Researcher: The target is the HTH gntR-type domain-containing protein from Nocardiopsis ansamitocini: MVSGAPIAVSSPGGTDALTGRLKGWSAGPGALYRKLAAALARLVEEGSLAKGERLPSERVLATALGISRTTVVAAYNELRAAGVLDGRKGSGARVDRHR

The starting nanobody, numbered sequentially along its chain, is: QVQLVESGGGLVQAGDSLRLSCAASGRTTNRGAMGWFRQALGKEREFVAVIYWFSGSTYYTDSVKGRFTISRDNAKNTVYLQMNSLKPEDTAVYYCARSSSLSIAELRRGEGYDYWGQGTQVTVSS

Predicted structure:
């Protein structure tokens, strides 16, 4: 059994696989967008979201998690500022390929 | 450009505690990770612990879980390794290291570190 195996986010069912791996992300105190960003960062750190992997659009993920689009936008922006997602123009919601 | 200076090593008895510090020059980013490696005489350098700045996630080698705690002080640009219940097997030179890598697998292997300190000796007598 390979711990931390990549999630094929862009494949059919990929968004569902991602939300399954995020189970429990909202637990505990603090702003939803910070908790989501930290949970996504941990998936990247552990290899579940591979370098260069494209995450769902903010709208798609918000629907899948049952939260506001604004929360997902804020989380993705935090990840870009932290270098977890690629911050370059035109990169979309993509895990940084160079780290 | 970034320099890492370790301190806090020394000679102690088994069961004692020590706290290592690693001060980084320049407060340039809250990105990536900082961690500790150790190298015992005649052995290869091995991963001890790492903390990711953004997520706050900490990762440890199995032999130190429950005894060592990595932490940081953002205001001082410093990372600490609190080492409790020290054993003779913990005797080594401890190195601080800094990385921009997003991959814990790389960091556990000692890969992707951009800066290394000079090391501080920890000796635990039985």
């Amino acid at each position: 059994m390979v711990s931390g195996a990549p999630i094929a986010v862009s494949s059919p069912g990929g968004t569902d696989a991602l939300t399954g791996r995020l189970k429990g992300w909202s637990a505990g105190p603090g702003a939803l967008y910070r908790k989501l960003a930290a949970a996504l960062a941990r998936l990247v750190e552990e290899g579940s979201l591979a370098k260069g992997e494209r995450l769902p659009s903010e709208r798609v993920l918000a629907t899948a998690l049952g939260i506001s689009r604004t929360t997902v936008v804020a989380a993705y922006n935090e990840l870009r500022a932290a270098g977890v997602l690629d911050g370059r123009k035109g990169s979309g919601a993509r895990v940084d390929r160079h780290r | 450009q970034v320099q890492l200076v370790e301190s806090g090593g020394g000679l102690v008895q088994a069961g004692d505690s020590l706290r290592l510090s690693c001060a980084a020059s320049g407060r340039t980013t809250n990105r990536g990770a900082m961690g500790w490696f150790r190298q015992a005489l005649g052995k290869e350098r091995e991963f001890v612990a790492v903390i990711y700045w953004f997520s706050g996630s900490t990762y440890y080698t199995d032999s130190v879980k429950g005894r060592f705690t990595i932490s940081r002080d953002n205001a001082k640009n410093t990372v600490y390794l609190q080492m409790n219940s020290l054993k003779p097997e913990d005797t080594a030179v401890y190195y601080c290291a800094r990385s921009s890598s997003l991959s814990i697998a790389e960091l556990r292997r000692g890969e992707g570190y951009d800066y290394w300190g000079q090391g501080t000796q920890v000796t635990v007598s039985s």

Modeller: All structures and effects on binding here come from computation rather than measurement.

Researcher: What does the first step, R31N+Y59N, do?

Modeller: Predicted affinity falls sharply. In the starting binder, R31 in CDR1 hydrogen-bonds to the backbone of target A81 and rests on A82, while Y59 in CDR2 hydrogen-bonds to target E45. The variant has no reliable bound structure. Asparagine may be too short to replace either residue, though the effects can't be separated.

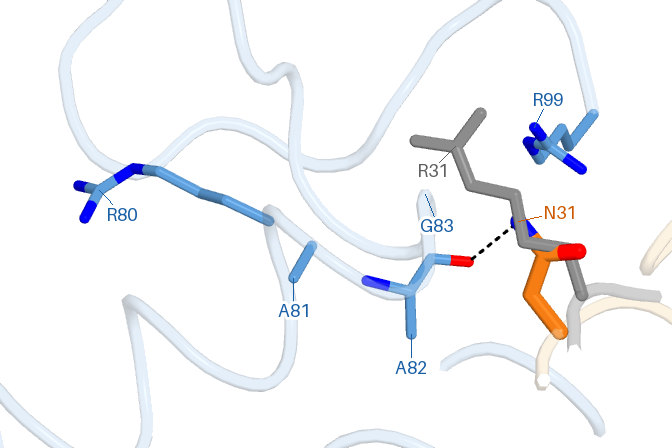
R31N, with the old side chain in gray, the new one in orange, and target residues including A81, A82 and R99 in blue. Each close-up shows one of several predicted models, with close polar atoms joined by dashes; the text counts only contacts that most of the models share.

Researcher: How about Y52R+F54R+S101T+S103D?

Modeller: That is expected to be a much weaker binder. In CDR2, Y52 lies against target E45, and F54 sits among the target's helical residues A37, A41, E78, L79 and A82. The CDR3 serines only graze the target. No convincing complex emerges, plausibly because a charged arginine suits the largely nonpolar patch around binder position 54 poorly.

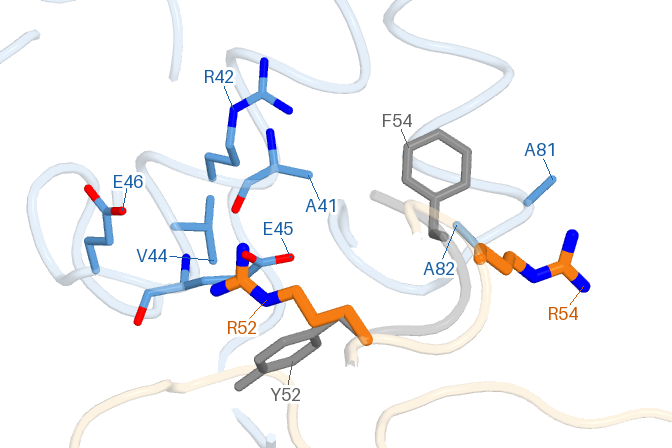
F54R+Y52R laid onto the earlier design's pose, near target A41, E45 and A82.

Researcher: And S57D+Y59I, both in CDR2?

Modeller: Predicted affinity drops steeply. Binder S57 and Y59 each hydrogen-bond to target E45. The variant's placement is uncertain, but isoleucine has no hydroxyl to offer, and aspartate would probably repel the glutamate.

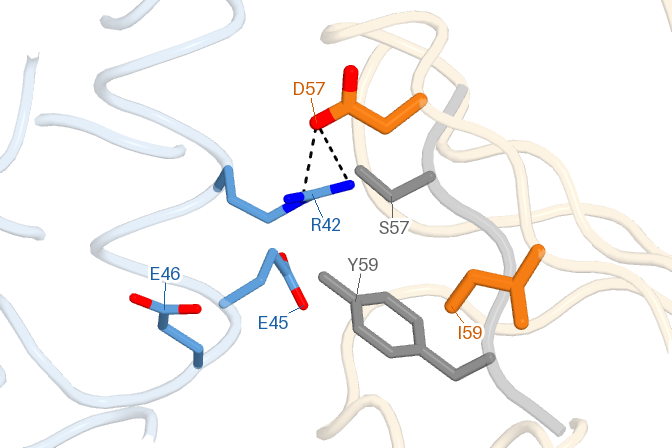
S57D+Y59I with target R42, E45 and E46.

Researcher: What happens with S55E alone?

Modeller: A far weaker binder is expected, with no dependable pose. S55 in CDR2 also hydrogen-bonds to target E45. Glutamate removes that donor and would bring negative charges together, although its extra size could matter as much.

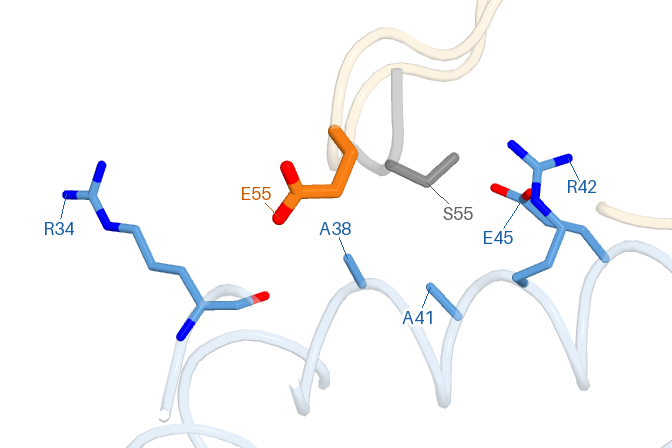
S55E beside target A38, R42 and E45.

Researcher: And S55F, at the same position?

Modeller: Predicted affinity falls heavily, and the binding mode is unresolved. Phenylalanine is neutral, but it can't replace the serine's hydrogen bond to target E45 either. Together these steps suggest that the position needs a small donor.

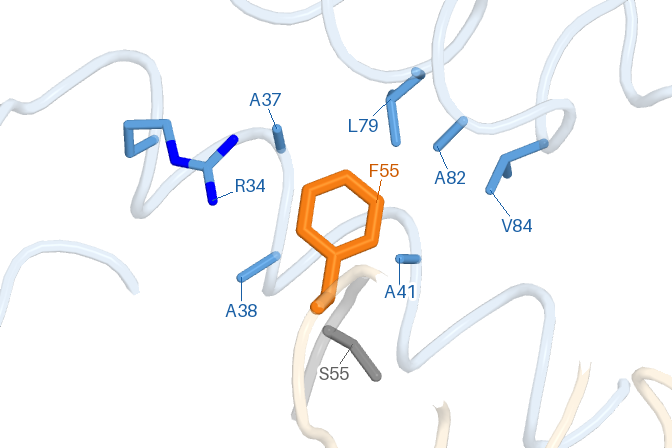
S55F with target A37, A38, A41 and L79.

Researcher: What does F54W give?

Modeller: It is expected to bind much more weakly. Binder F54 nestles against target alanines and L79, whereas the tryptophan variant can't be placed with confidence. Since both are aromatic, I infer that this patch selects for shape and lacks room for the larger ring system.

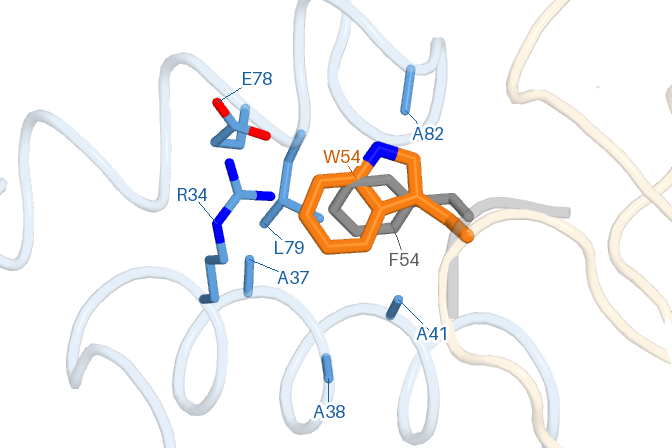
F54W among target A37, A41, E78, L79 and A82.

Researcher: How does S57N+Y59L+S101Y+L102G fare?

Modeller: There is a large fall in predicted affinity. The binder gives up the S57 and Y59 hydroxyls that engage target E45, plus the L102 side chain in CDR3 that covers target V44, V84 and R99. Tyrosine also adds bulk where binder S101 skims target R99. With no trustworthy new structure, any of these could be responsible.

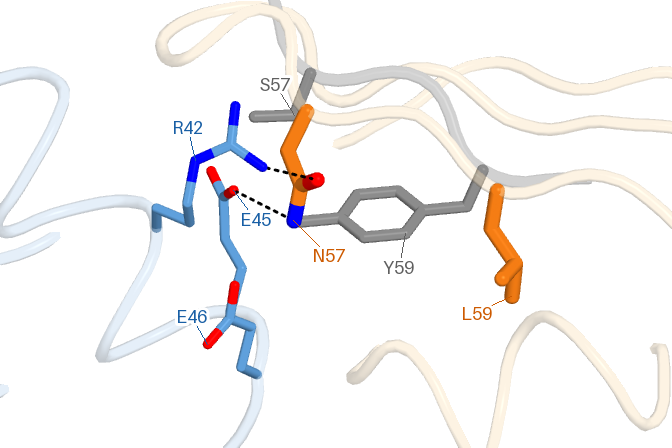
S57N+Y59L near target R42, E45 and E46.

Researcher: What about R31M+Y52R+F54Y+L102F?

Modeller: Expect a much weaker binder, again without a settled pose. Methionine can't reproduce binder R31's hydrogen bond to the target backbone, and arginine replaces the ring lying on target E45. Binder position 54 gains a hydroxyl in mostly nonpolar surroundings, and 102 grows bulkier. Each is a plausible cost, but none is isolated.

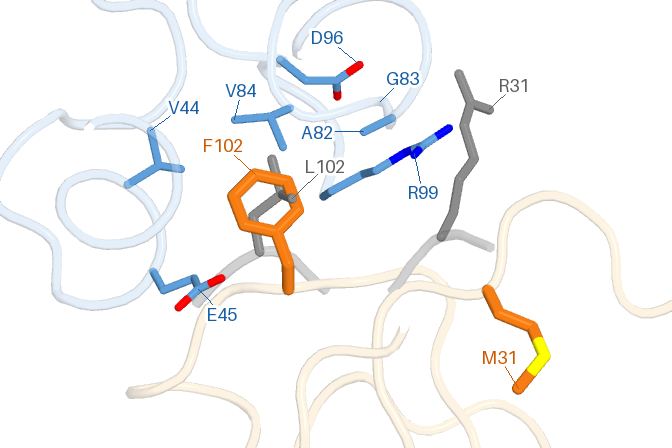
L102F+R31M overlaid on the earlier design's pose, with target V44, A82, V84 and R99.

Researcher: Where does F54Y+I104P lead?

Modeller: Predicted affinity falls a long way, so the starting design remains the current lead. I104 in CDR3 touches target E45 and hydrogen-bonds to it, backbone to backbone. Proline lacks an amide hydrogen and constrains the loop, which could break that bond, while tyrosine may crowd the patch holding binder F54. The modelled complex is too uncertain to decide.

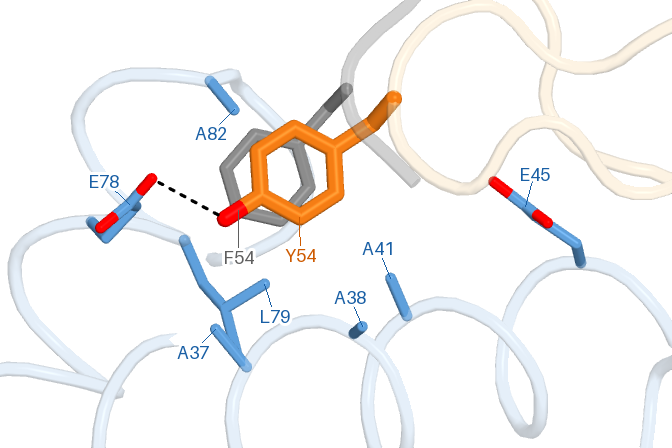
F54Y among target A37, A41, E78, L79 and A82.

Researcher: What is the effect of Y52F?

Modeller: Predicted affinity rises, making this the current lead. The ring still lies against target E45 without its hydroxyl. Elsewhere, binder Y59 loses its hydrogen bond to target E45 and binder L102 loses contact with target V44, so the contacts don't explain the gain. Perhaps the hydroxyl is costly to bury.

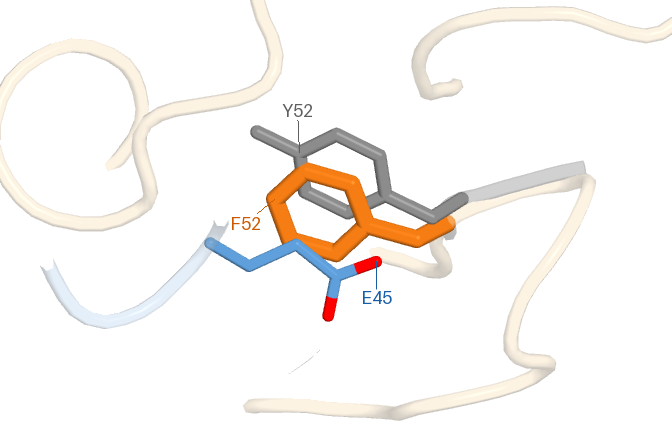
Y52F beside target E45.

Researcher: From there, what does F52I+L102F do?

Modeller: It is expected to be a far weaker binder. Binder I52 still contacts target E45, F102 adds target G83 to the leucine's V84 and R99 contacts, and binder Y59 regains its bond to E45. Nothing there accounts for the fall, though a flat ring at 52 or leucine's shape at 102 may simply fit better.

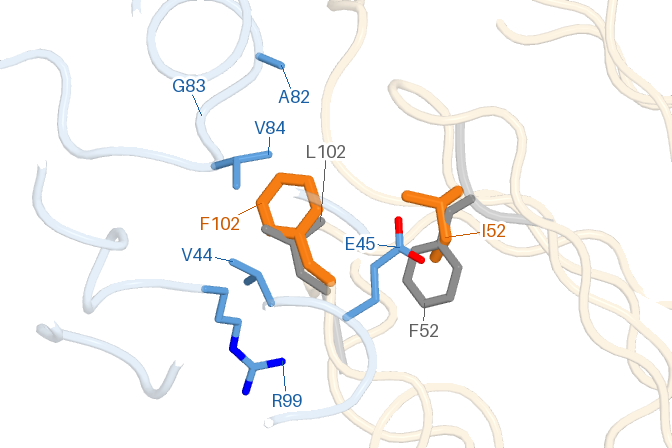
L102F+F52I with target E45, G83, V84 and R99.

Researcher: And S101R+I104V, in CDR3?

Modeller: This is expected to be a stronger binder, and both edits join the current lead. Binder R101 lies against target R99, which serine only brushes. Binder V104 keeps the backbone hydrogen bond with target E45 and restores packing against it. Closer packing may outweigh repulsion between the arginines, but either edit could supply the gain.

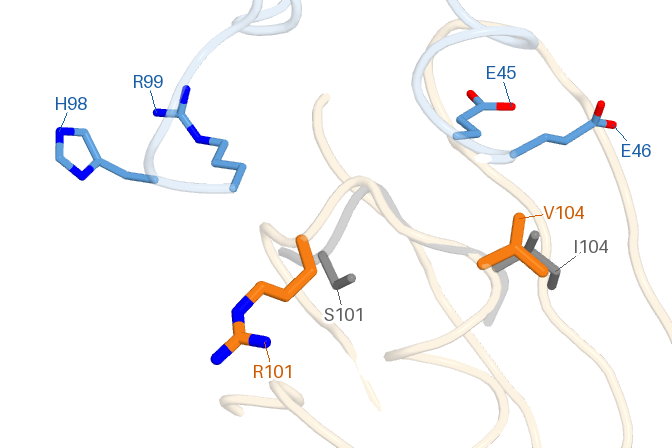
I104V+S101R near target E45, E46, H98 and R99.

Researcher: How does F52H compare?

Modeller: Predicted affinity falls substantially. Histidine still touches target E45, but binder Y59 loses the hydrogen bond and packing it has with target E46 in the current lead. With phenylalanine also ahead of tyrosine, position 52 seems to favor a nonpolar ring, possibly because it helps seat its neighbors.

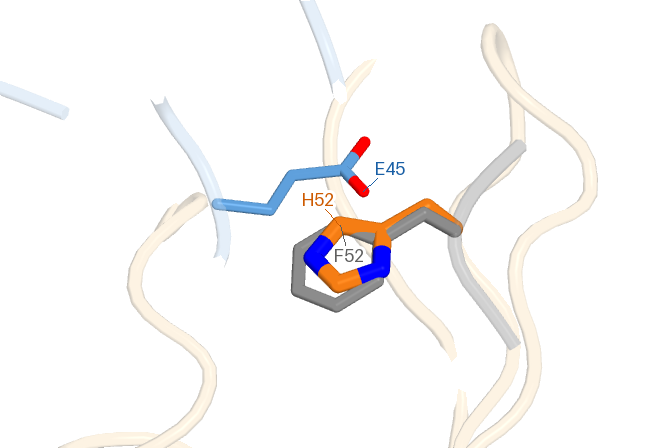
F52H next to target E45.

Researcher: What comes of T29S+N30R+A33G+S100H?

Modeller: Predicted affinity rises, and the whole set is carried forward. In CDR1, N30 has no lasting contact, whereas R30 forms a salt bridge with target E78 and rests on A82. Binder R31 shifts too, leaving target A81, A82 and the like-charged R99 for a salt bridge with target D96 and hydrogen bonds to the backbone of G83 and H98.

Binder positions 29 and 33 make no stable contact before or after, and 100 still only skims target R99. Pairing each arginine with an acid is the likeliest explanation, though the other edits may help by reshaping the loops.

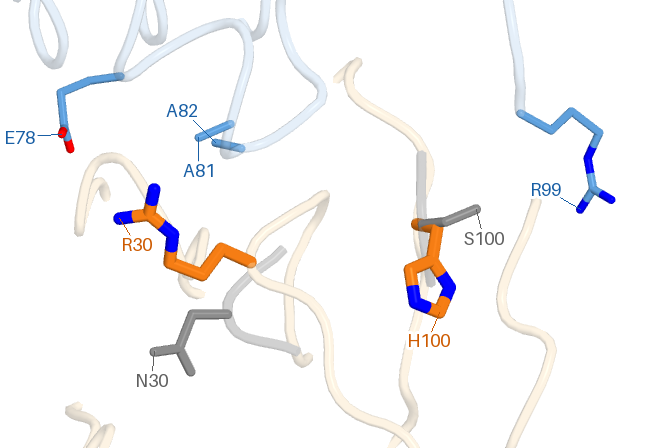
N30R+S100H with target E78, A81, A82 and R99.

Researcher: What about R31N+S55H+Y59K+E106K?

Modeller: A much weaker binder is predicted, with no clear docking arrangement. The edits remove binder R31's salt bridge to target D96 and replace S55 and Y59, the hydrogen-bond partners of target E45 and E46. In CDR3, E106 pairs with target K51, so lysine there would probably turn attraction into repulsion. Each edit's share is unknown.

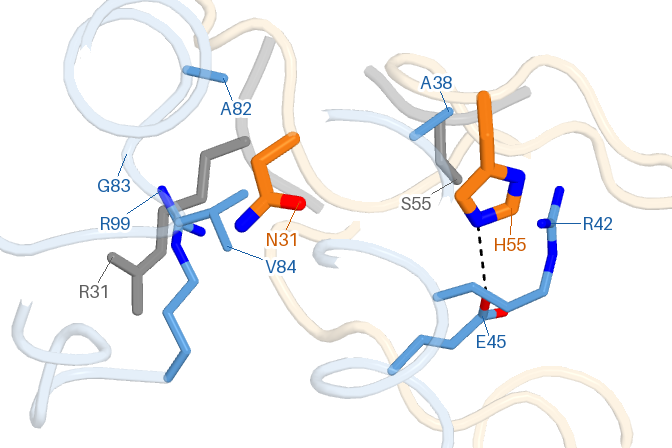
R31N+S55H near target E45, G83 and R99.

Researcher: What does D114S do?

Modeller: Predicted affinity is essentially unchanged, and the current lead keeps D114. Neither aspartate nor serine at this CDR3 position makes a persistent target contact, which probably explains why losing the charge matters little.

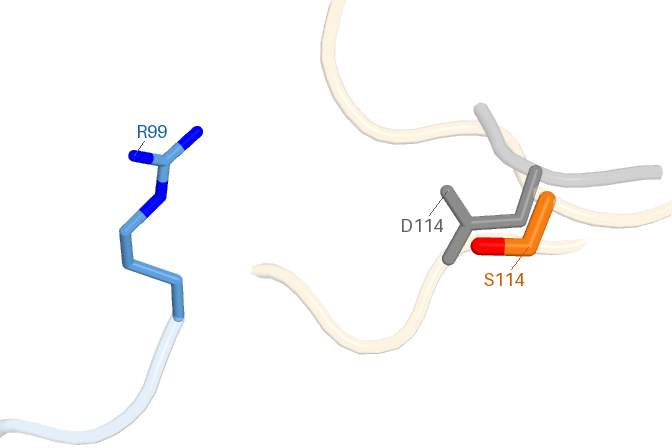
D114S with target R99.

Researcher: And S103D by itself?

Modeller: It is expected to bind about as well, and isn't adopted. Either residue at this CDR3 position only grazes target E45. An acid seems tolerable at the margin, hinting that the fall with Y52R+F54R+S101T+S103D comes from the other edits, although the background differs.

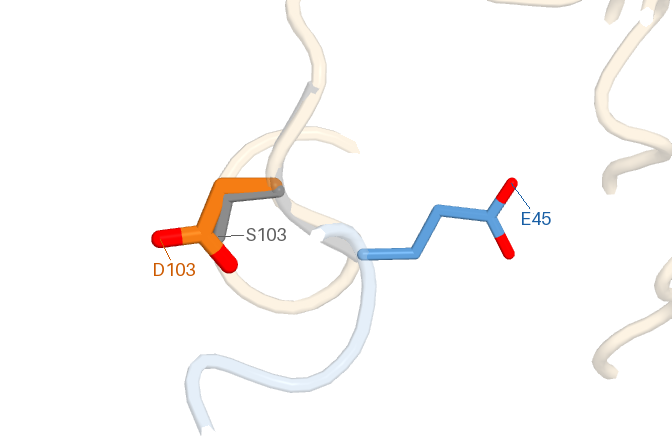
S103D beside target E45.

Researcher: How does R30G+R31L+F52Y+V104I turn out?

Modeller: Predicted affinity drops sharply. Binder G30 loses hold of target E78 and A82, and L31 trades the D96 salt bridge and backbone hydrogen bonds for packing against target A82, G83 and R99. The reversions at binder 52 and 104 keep their contacts with target E45, and binder L102 picks up target R99. The lost salt bridges look costly, but F52Y also undoes an earlier gain.

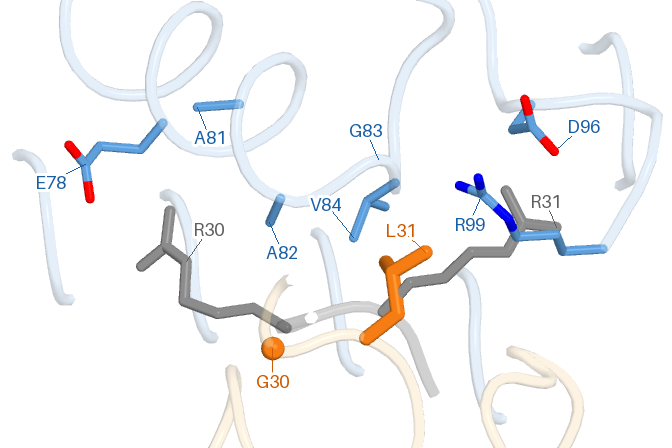
R31L+R30G with target E78, A82, G83, D96 and R99.

Researcher: Which design is best overall?

Modeller: The one carrying T29S+N30R+A33G+Y52F+S100H+S101R+I104V. It has a confidently modelled interface and is expected to be a far stronger binder than the start.

Its sequence is: QVQLVESGGGLVQAGDSLRLSCAASGRTSRRGGMGWFRQALGKEREFVAVIFWFSGSTYYTDSVKGRFTISRDNAKNTVYLQMNSLKPEDTAVYYCARSHRLSVAELRRGEGYDYWGQGTQVTVSS

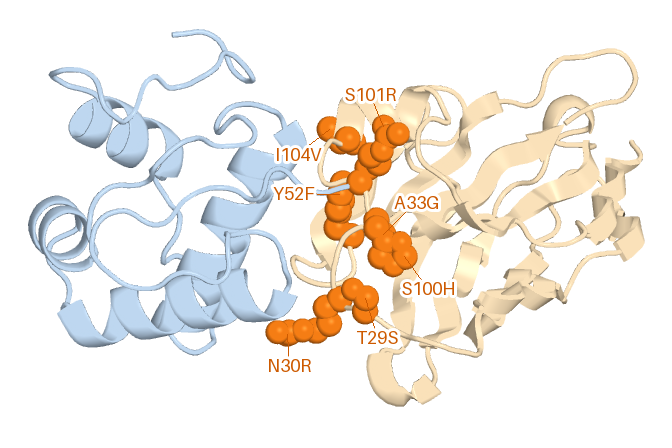
The whole final complex, with the target in pale blue, the binder in pale orange and side chains that differ from the start as orange spheres.

Researcher: So what does this target want from a binder?

Modeller: The predictions favor surrounding target E45 with small hydrogen-bond donors at binder 55 and 57, phenylalanine at 52, and a residue such as valine at 104 whose backbone can bond to it. They also favor phenylalanine at binder 54 for the target's alanine-rich patch, and leucine at 102 against target V44 and V84.

Around that core, they favor complementary polar partners: binder R30 for target E78, R31 for target D96 and nearby backbone, Y59 for target E46, and E106 for target K51. Binder R101 lies against target R99 despite their shared charge. Single edits support the preferences at binder 52, 54 and 55, while the rest are inferred from contacts and combined edits.

The predictions argue against bulky or acidic replacements for the CDR2 serines, larger or charged residues at 54, polar rings at 52, proline at 104, and removing the salt bridges. Extra contacts alone don't ensure higher predicted affinity, so match the shape and charge of each patch.